Mutating a minibinder against DivK

The target is the bacterial polar-differentiation response regulator DivK.

Target sequence: MSKTRVLIVEDEPNIVESLSFILQRADFDIDTALDGAEALWRLHRQSYSALILDLMLPGISGFDVLRSIRSDKVLENLPVIVLTAKGQAADRKAAEATGATAFVTKPFSNEDVVERVRKLTGG

Starting binder sequence: NSARAEREFRRLFRRLERLLDENPDGDTLRFVFIFFRQAGRDPDADFEALVALLERILRRAEAQ

In silico complex, binder last:
Amino acid sequence: MSKTRVLIVEDEPNIVESLSFILQRADFDIDTALDGAEALWRLHRQSYSALILDLMLPGISGFDVLRSIRSDKVLENLPVIVLTAKGQAADRKAAEATGATAFVTKPFSNEDVVERVRKLTGG
Amino acid sequence: NSARAEREFRRLFRRLERLLDENPDGDTLRFVFIFFRQAGRDPDADFEALVALLERILRRAEAQ
Repeated sequence: MSKTRVLIVEDEPNIVESLSFILQRADFDIDTALDGAEALWRLHRQSYSALILDLMLPGISGFDVLRSIRSDKVLENLPVIVLTAKGQAADRKAAEATGATAFVTKPFSNEDVVERVRKLTGG
Repeated sequence: NSARAEREFRRLFRRLERLLDENPDGDTLRFVFIFFRQAGRDPDADFEALVALLERILRRAEAQ
């Protein structure tokens, strides 16, 4: 059975490596993008079952990535888990309005992240 | 064996605690601390892999 593929969009290498570690142990295939432009490029080149998206990205913002996804007929139903930090309640509300599927606050429960990805990908 | 790797993990984790104590407002260090605290408590933990990951993260943090 082929593994479910998830894209992580996050510019902090320690967070990327930590997320990749726990999700790969949960039998997901992981790709990563360090900014919004790379994320959109990857999303248009292959299929993903879910996206983990940090809103605080250099260059194209995570909000612009989310808007682009929801306006694209191929990607509009892609599950998107937004990573938020404490004190970003306004960003959470804005991301909900833009079409985010779920939210995880950093720092996160390792088990909770894996469970959310499983639920959203049907795994 | 896994006991040696777990002991090495605990030693590295204590180094991480010290870095966080020295940088209490460090959001990334706090994230990494909480991540490894959870990972080290997983009954199926692969301590050799955790040691490799934590060594890489500490090297990055201590180079700054």

All structures and outcomes described here are computed predictions, and none was measured in an experiment.

1. The first design put T28Y, A39K and L50Y into the starting binder, the initial baseline. Thr28 had rested against target Glu12 and Asn14, Ala39 had grazed target Asn110, and Leu50 had touched target Phe21. The variant's predicted engagement with DivK faded sharply, and the mutations were dropped. No reliable binding pose emerged. All three side chains grew, so crowding was a plausible cause.

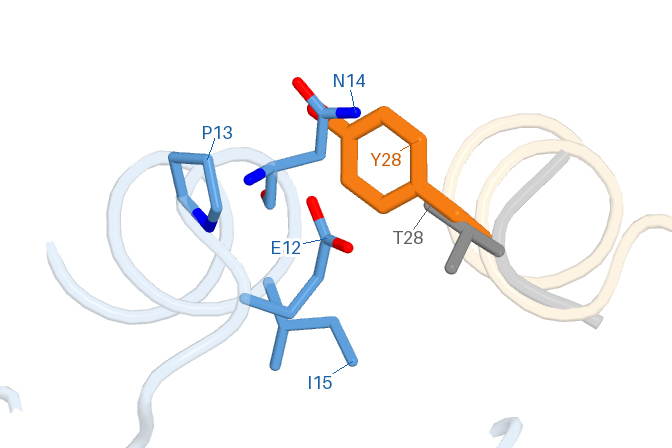
T28Y overlaid on the baseline pose near target Glu12, Pro13, Asn14 and Ile15, with the old side chain gray, the new one orange and target residues blue. Dashes in these pictures mark polar contacts in a single prediction; the text follows the consensus of the predictions, so the two can differ.

2. Next came F31V, D44Q and R56H. Phe31 had lain against target Ile15, Ser18, Pro107 and Phe108, Asp44 had made a backbone hydrogen bond with target Arg25, and Arg56 had formed a salt bridge with target Glu17. With these in the sequence, predicted affinity was far lower, so the baseline stood. The binder could not be placed confidently. Valine covers less surface and histidine is mostly uncharged, and either could have mattered.

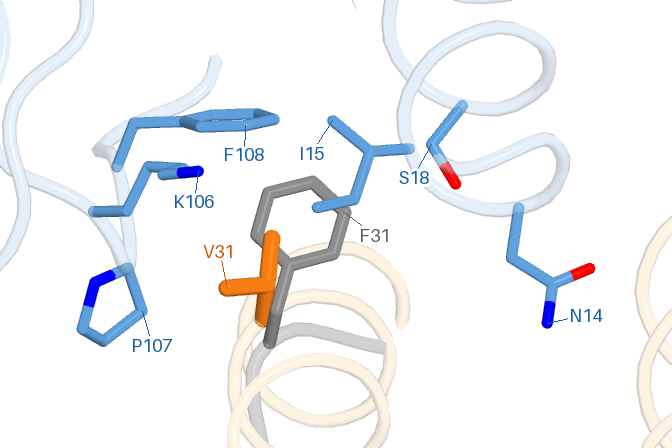
F31V beside target Ile15, Ser18, Pro107 and Phe108.

3. This design combined I34M, Q38R and L50M. Ile34 had touched target Pro107, and Leu50 target Phe21. Gln38 had sat against target Ser109 and Asn110, hydrogen bonding to DivK's backbone at Phe108 and Asn110. The modelled interaction suffered badly, and nothing was kept. The pose was uncertain, though arginine may have been too long to preserve those hydrogen bonds.

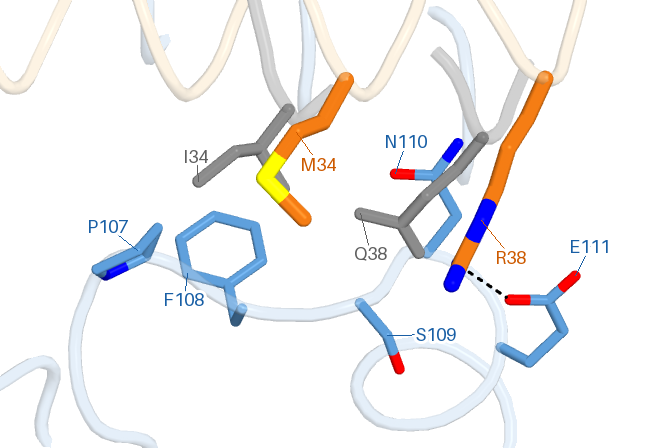
Q38R and I34M along the target stretch from Pro107 to Glu111.

4. A39R, L53Y and I57Y changed residues that had met target Asn110 (only faintly), Phe21 and Asn14, respectively. Relative to the baseline, the set was predicted to be highly detrimental to binding and was discarded. It gave no dependable pose. Three bulkier side chains may have held the binder's helices away from DivK.

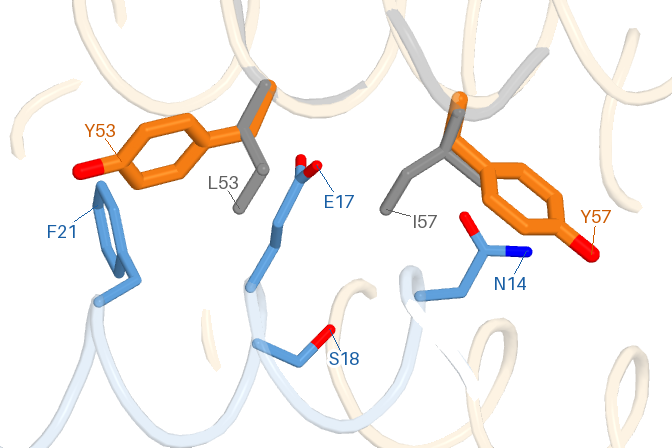
L53Y and I57Y overlaid on the baseline pose near target Asn14, Glu17, Ser18 and Phe21.

5. A39T and L50F, at positions beside target Asn110 and Phe21, came with R60K. Arg60 had touched target Pro13, hydrogen bonded to target Asn14 and paired with target Glu17. Computed engagement fell steeply, leaving the baseline in place. The complex was poorly defined. Lysine keeps the charge but lacks arginine's broad hydrogen-bonding group, a possible cost that could not be separated from the other mutations.

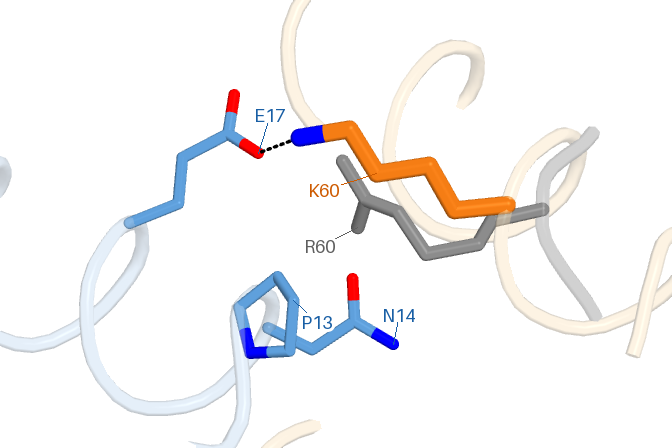
R60K with target Pro13, Asn14 and Glu17.

6. F31Q, Q38E and A39S went in together. Phe31 had covered target Ile15, Ser18, Pro107 and Phe108, Gln38 had bonded to the target backbone at Phe108 and Asn110, and Ala39 had just reached target Asn110. Once these were in, predicted affinity was higher, and this design became the baseline. Gln31 gave up target Ser18 but kept its other neighbours and hydrogen bonded to the backbone of target Phe108. Glu38 retained the backbone bond only to target Asn110, with which Ser39 also formed a hydrogen bond. Better pairing of DivK's polar groups probably helped, though no single mutation could be credited.

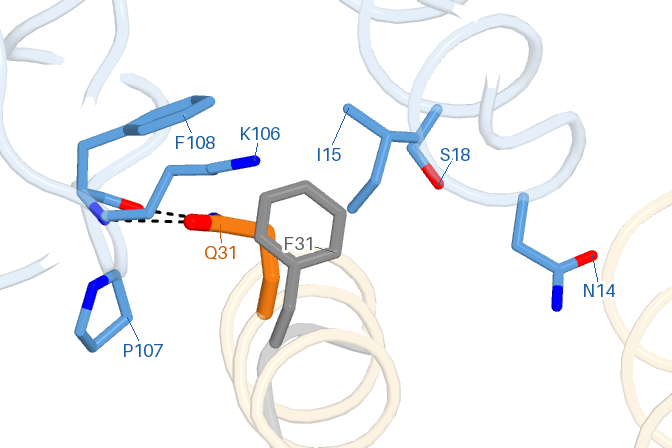
F31Q among target Ile15, Ser18, Pro107 and Phe108.

7. The next mutations were D44S, A45S and R60I. Asp44 had made a backbone bond with target Arg25, Ala45 had no lasting contact, and Arg60 had engaged target Pro13, Asn14 and Glu17. The predicted interaction suffered heavily, so design 6 remained the baseline. No trustworthy pose was found. Isoleucine's side chain can supply neither a salt bridge nor a hydrogen bond, which may have contributed.

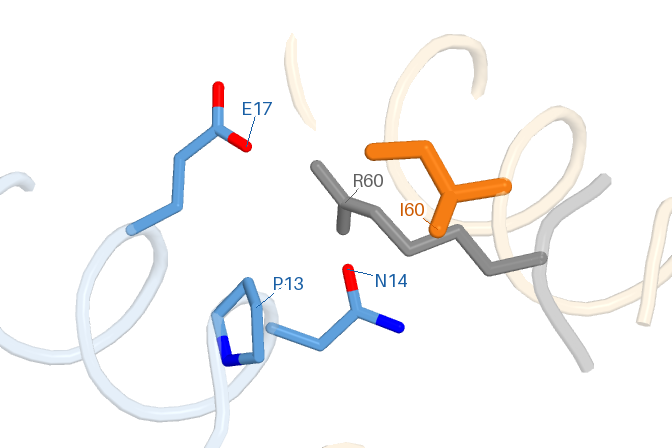
R60I near target Pro13, Asn14 and Glu17.

8. I34W, F35Y and E38L all fell in the binder's second helix. Ile34 had touched target Pro107, Phe35 had nestled against target Ser18, Phe21 and Ile22, and Glu38 had met target Ser109 and Asn110. The trio was expected to be very detrimental to binding and was not kept. The binder's placement was unreliable. Possible reasons included tryptophan's bulk, a hydroxyl in a largely nonpolar site and the loss of a polar side chain at 38.

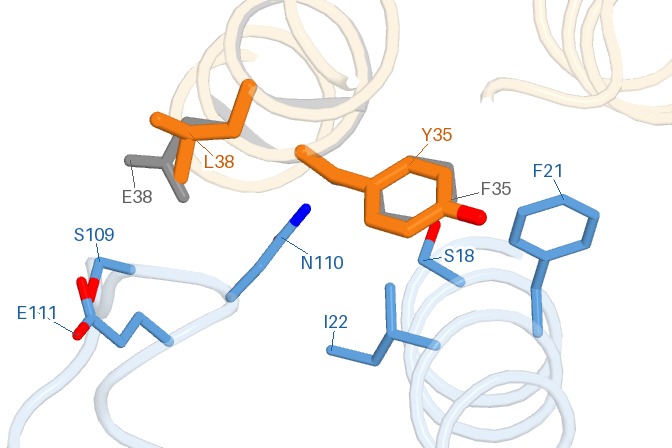
F35Y and E38L overlaid on the baseline pose near target Phe21, Ile22, Ser109 and Asn110.

9. This design carried E17K, E38Q and R41S. The binder's own Glu17 and Arg41 had no stable contact with DivK, while Glu38 had lain against target Ser109 and Asn110. Predicted engagement weakened greatly, and the baseline stayed. Gln38 made the same contacts as glutamate, and the other two positions remained off the interface, although binder Asp44 lost its backbone bond with target Arg25. The contacts did not explain so large a drop.

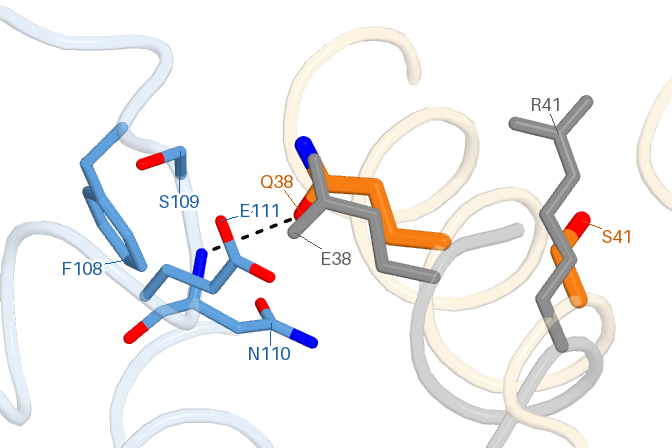
E38Q and R41S with target Phe108, Ser109, Asn110 and Glu111.

10. I57M was tried alone, at a third-helix position where isoleucine had touched target Asn14. With it in the sequence, computed affinity was higher, and it joined the baseline. Met57 still touched target Asn14, and a few contacts elsewhere disappeared, so the gain had no obvious source. The flexible, unbranched side chain may simply have fitted better.

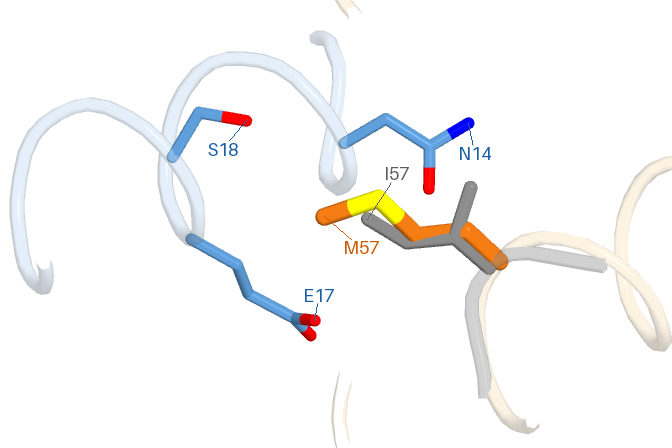
I57M beside target Asn14, Glu17 and Ser18.

11. T28A trimmed a second-helix residue that had leaned on target Glu12. The modelled interaction suffered, so threonine was retained. Ala28 made no lasting contact, and binder Gln31 lost touch with target Ile15. Threonine's extra reach probably helped seat this end of the helix.

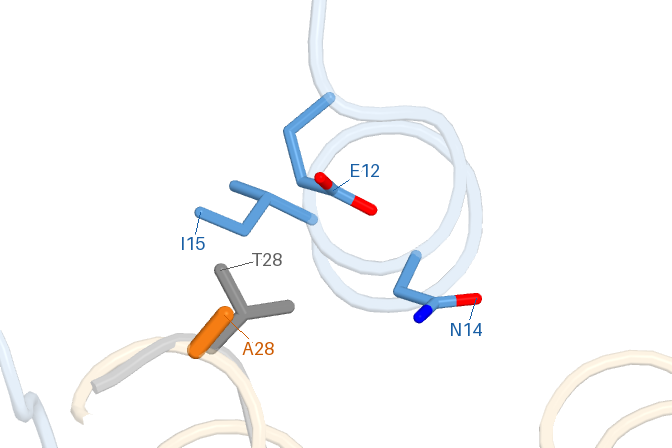
T28A near target Glu12, Asn14 and Ile15.

12. G26D, D42E and A61M followed. Gly26 and Ala61 had made no consistent contact, while Asp42, in a loop, had formed a salt bridge with target Arg25. Relative to the baseline, the set was predicted to benefit binding, and all three were carried forward. Asp26 stayed off the interface, Glu42 kept the salt bridge, and binder Asp44 gained its own with the same arginine. Met61 reached target Asn14 as binder Val32 left it, and binder Met57 picked up target Glu17. The added charge pairing, the new packing or both could have been responsible.

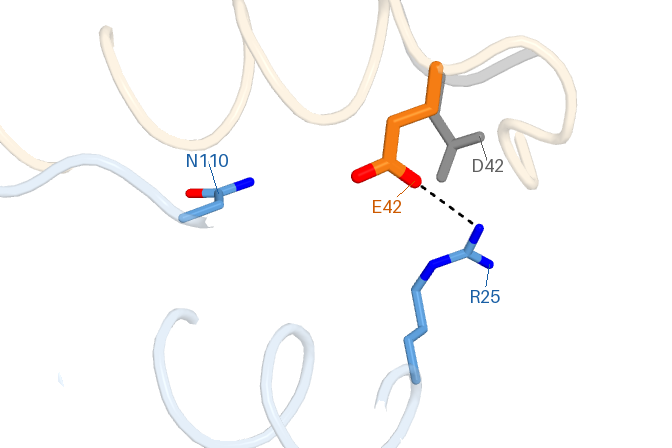
D42E with target Arg25 and Asn110.

13. The next design had R10E, L29I and M57F. Of the old residues, only Met57 had steadily touched DivK, at target Asn14 and Glu17. Predicted engagement remained about the same, and design 12 stayed as the baseline. Phe57 touched only target Asn14, while binder Leu53 and Arg56 settled against target Glu17. Glu10 and Ile29 made no regular contact. Position 57 apparently tolerated another large nonpolar residue, perhaps because its neighbours compensated.

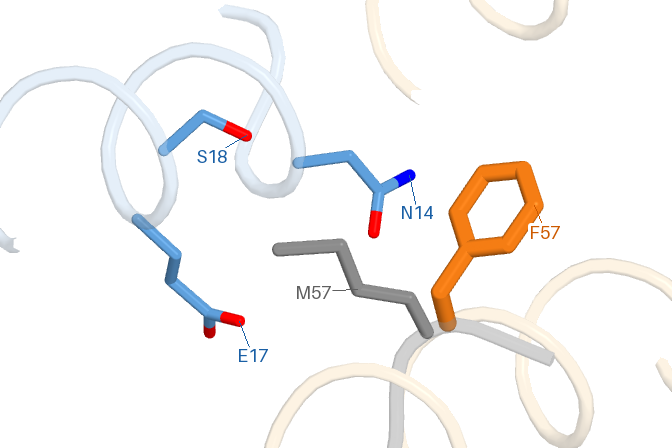
M57F beside target Asn14, Glu17 and Ser18.

14. F35K replaced the ring that had sat against target Ser18, Phe21 and Ile22. Once lysine was there, expected affinity was far lower, and the mutation was rejected. No convincing pose remained. This single mutation suggested that Phe35 was a hydrophobic anchor, since a charged amine is costly to bury against phenylalanine and isoleucine.

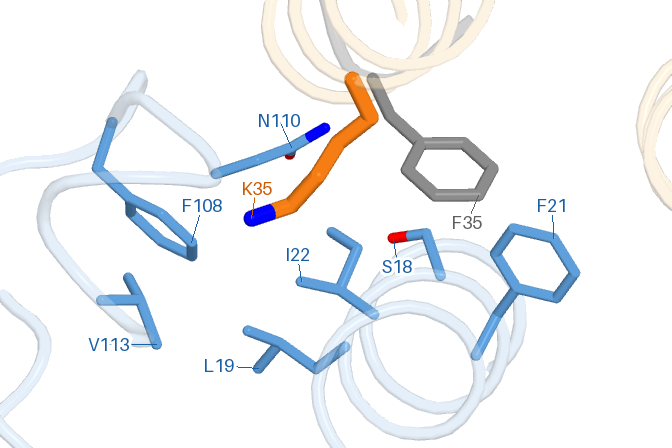
F35K among target Ser18, Leu19, Phe21, Ile22 and Phe108.

15. M57R changed the methionine lying against target Asn14 and Glu17. The computed interaction suffered severely, so methionine stayed. Yet Arg57 kept both neighbours, formed a salt bridge with target Glu17 and hydrogen bonded to target Ser18 and the backbone of target Asn14. Those contacts did not account for the result. Binder Arg60 did lose target Pro13, and another positive charge between binder Arg56 and Arg60 may have cost more in repulsion and desolvation than it returned.

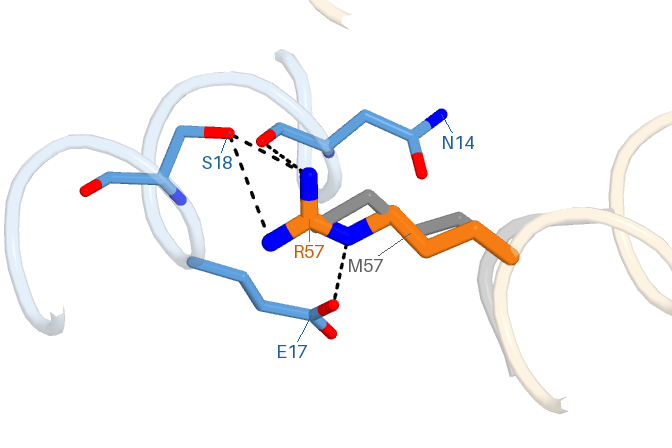
M57R with target Asn14, Glu17 and Ser18.

16. F35L, L53F and M57I were combined. Phe35 had contacted target Ser18, Phe21 and Ile22, Leu53 target Phe21, and Met57 target Asn14 and Glu17. The combination was predicted to be strongly detrimental to binding and was set aside. Leu35 no longer reached target Phe21, and Ile57 lost target Glu17, although Phe53 spread across target Glu17, Ser18 and Phe21. Shrinking the anchor and undoing I57M probably both contributed.

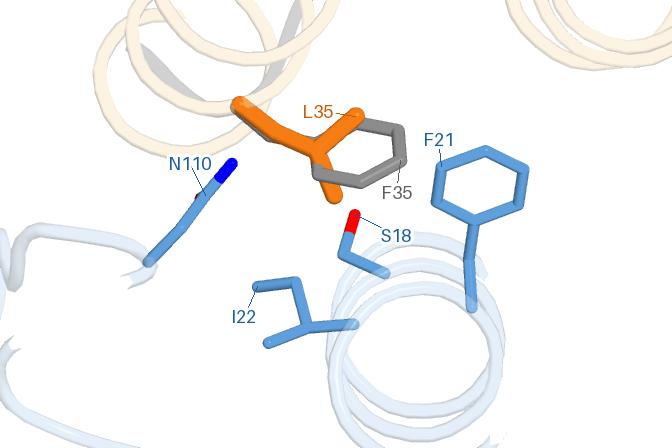
F35L near target Ser18, Phe21, Ile22 and Asn110.

17. This design introduced D44L, R56M and R60G. Asp44 had paired with target Arg25 and both arginines with target Glu17, while Arg60 had also contacted target Pro13 and Asn14. Modelled engagement faded drastically, and the baseline was unchanged. The binder found no well-defined position, plausibly because none of the replacements could form the original salt bridges.

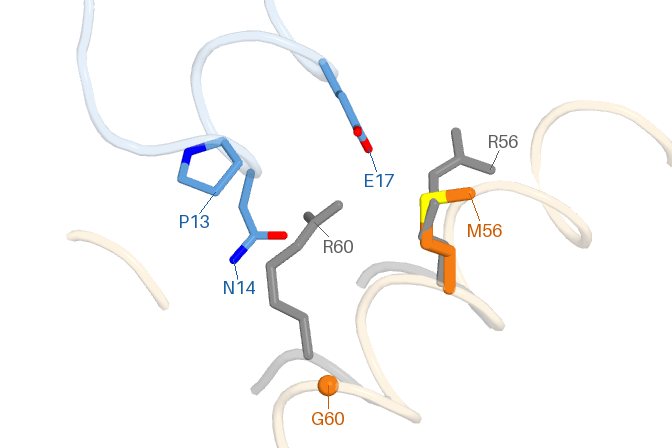
R56M and R60G overlaid on the baseline pose near target Pro13, Asn14 and Glu17.

18. A49Q, R56M and M57G altered the binder's third helix. Ala49 had brushed target Phe21, Arg56 had paired with target Glu17, and Met57 had covered target Asn14 and Glu17. With these in place, predicted affinity was much lower, and none was kept. The pose was again uncertain. Losing a salt bridge and methionine's packing may have hurt, and glycine also tends to destabilize helices.

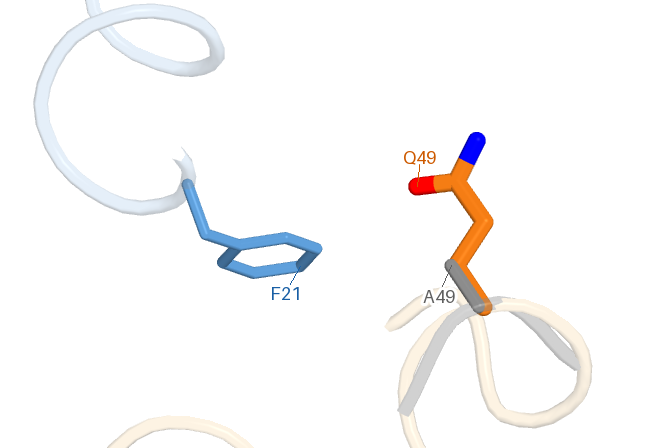
A49Q overlaid on the baseline pose beside target Phe21.

The best overall was design 12, which carried G26D, F31Q, Q38E, A39S, D42E, I57M and A61M. It was predicted to bind far better than the starting binder, with a confidently modelled interface.

Final binder sequence: NSARAEREFRRLFRRLERLLDENPDDDTLRQVFIFFRESGREPDADFEALVALLERMLRRMEAQ

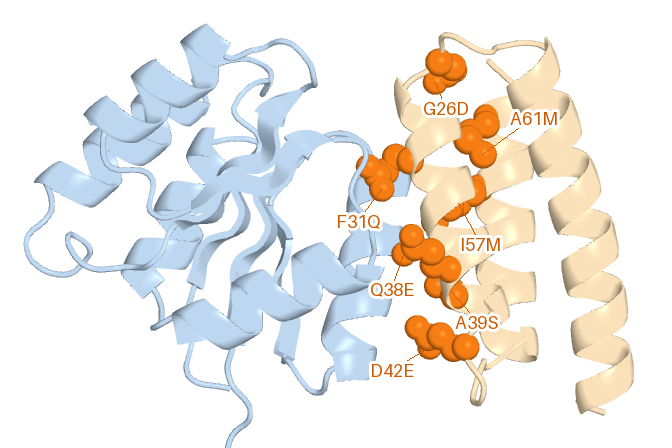
The whole final complex, with DivK pale blue, the binder pale orange and side chains that differ from the start shown as orange spheres.

On the binder's second helix, the predictions favored a hydrophobic anchor flanked by polar side chains. Phe35, against target Ser18, Phe21 and Ile22, and Thr28, against target Glu12, each had support from a single mutation. Arg30 and Ile34 covered target Pro107, while Gln31, Glu38 and Ser39, favored as a group, hydrogen bonded to the target's Phe108 to Asn110 stretch. In the following loop, acidic residues at 42 and 44 suited target Arg25.

On the third helix, the predictions favored leucines at 50 and 53 against target Phe21, arginines at 56 and 60 against target Glu17, and methionines at 57 and 61 over target Asn14. Only position 57 was varied alone there, so the rest is less certain.

The clearest things to avoid were lysine at 35, arginine at 57 despite its extra hydrogen bonds, and alanine at 28. Combinations that put tyrosine or tryptophan into the interface, or replaced binder Arg56 or Arg60, were also consistently predicted to bind far worse.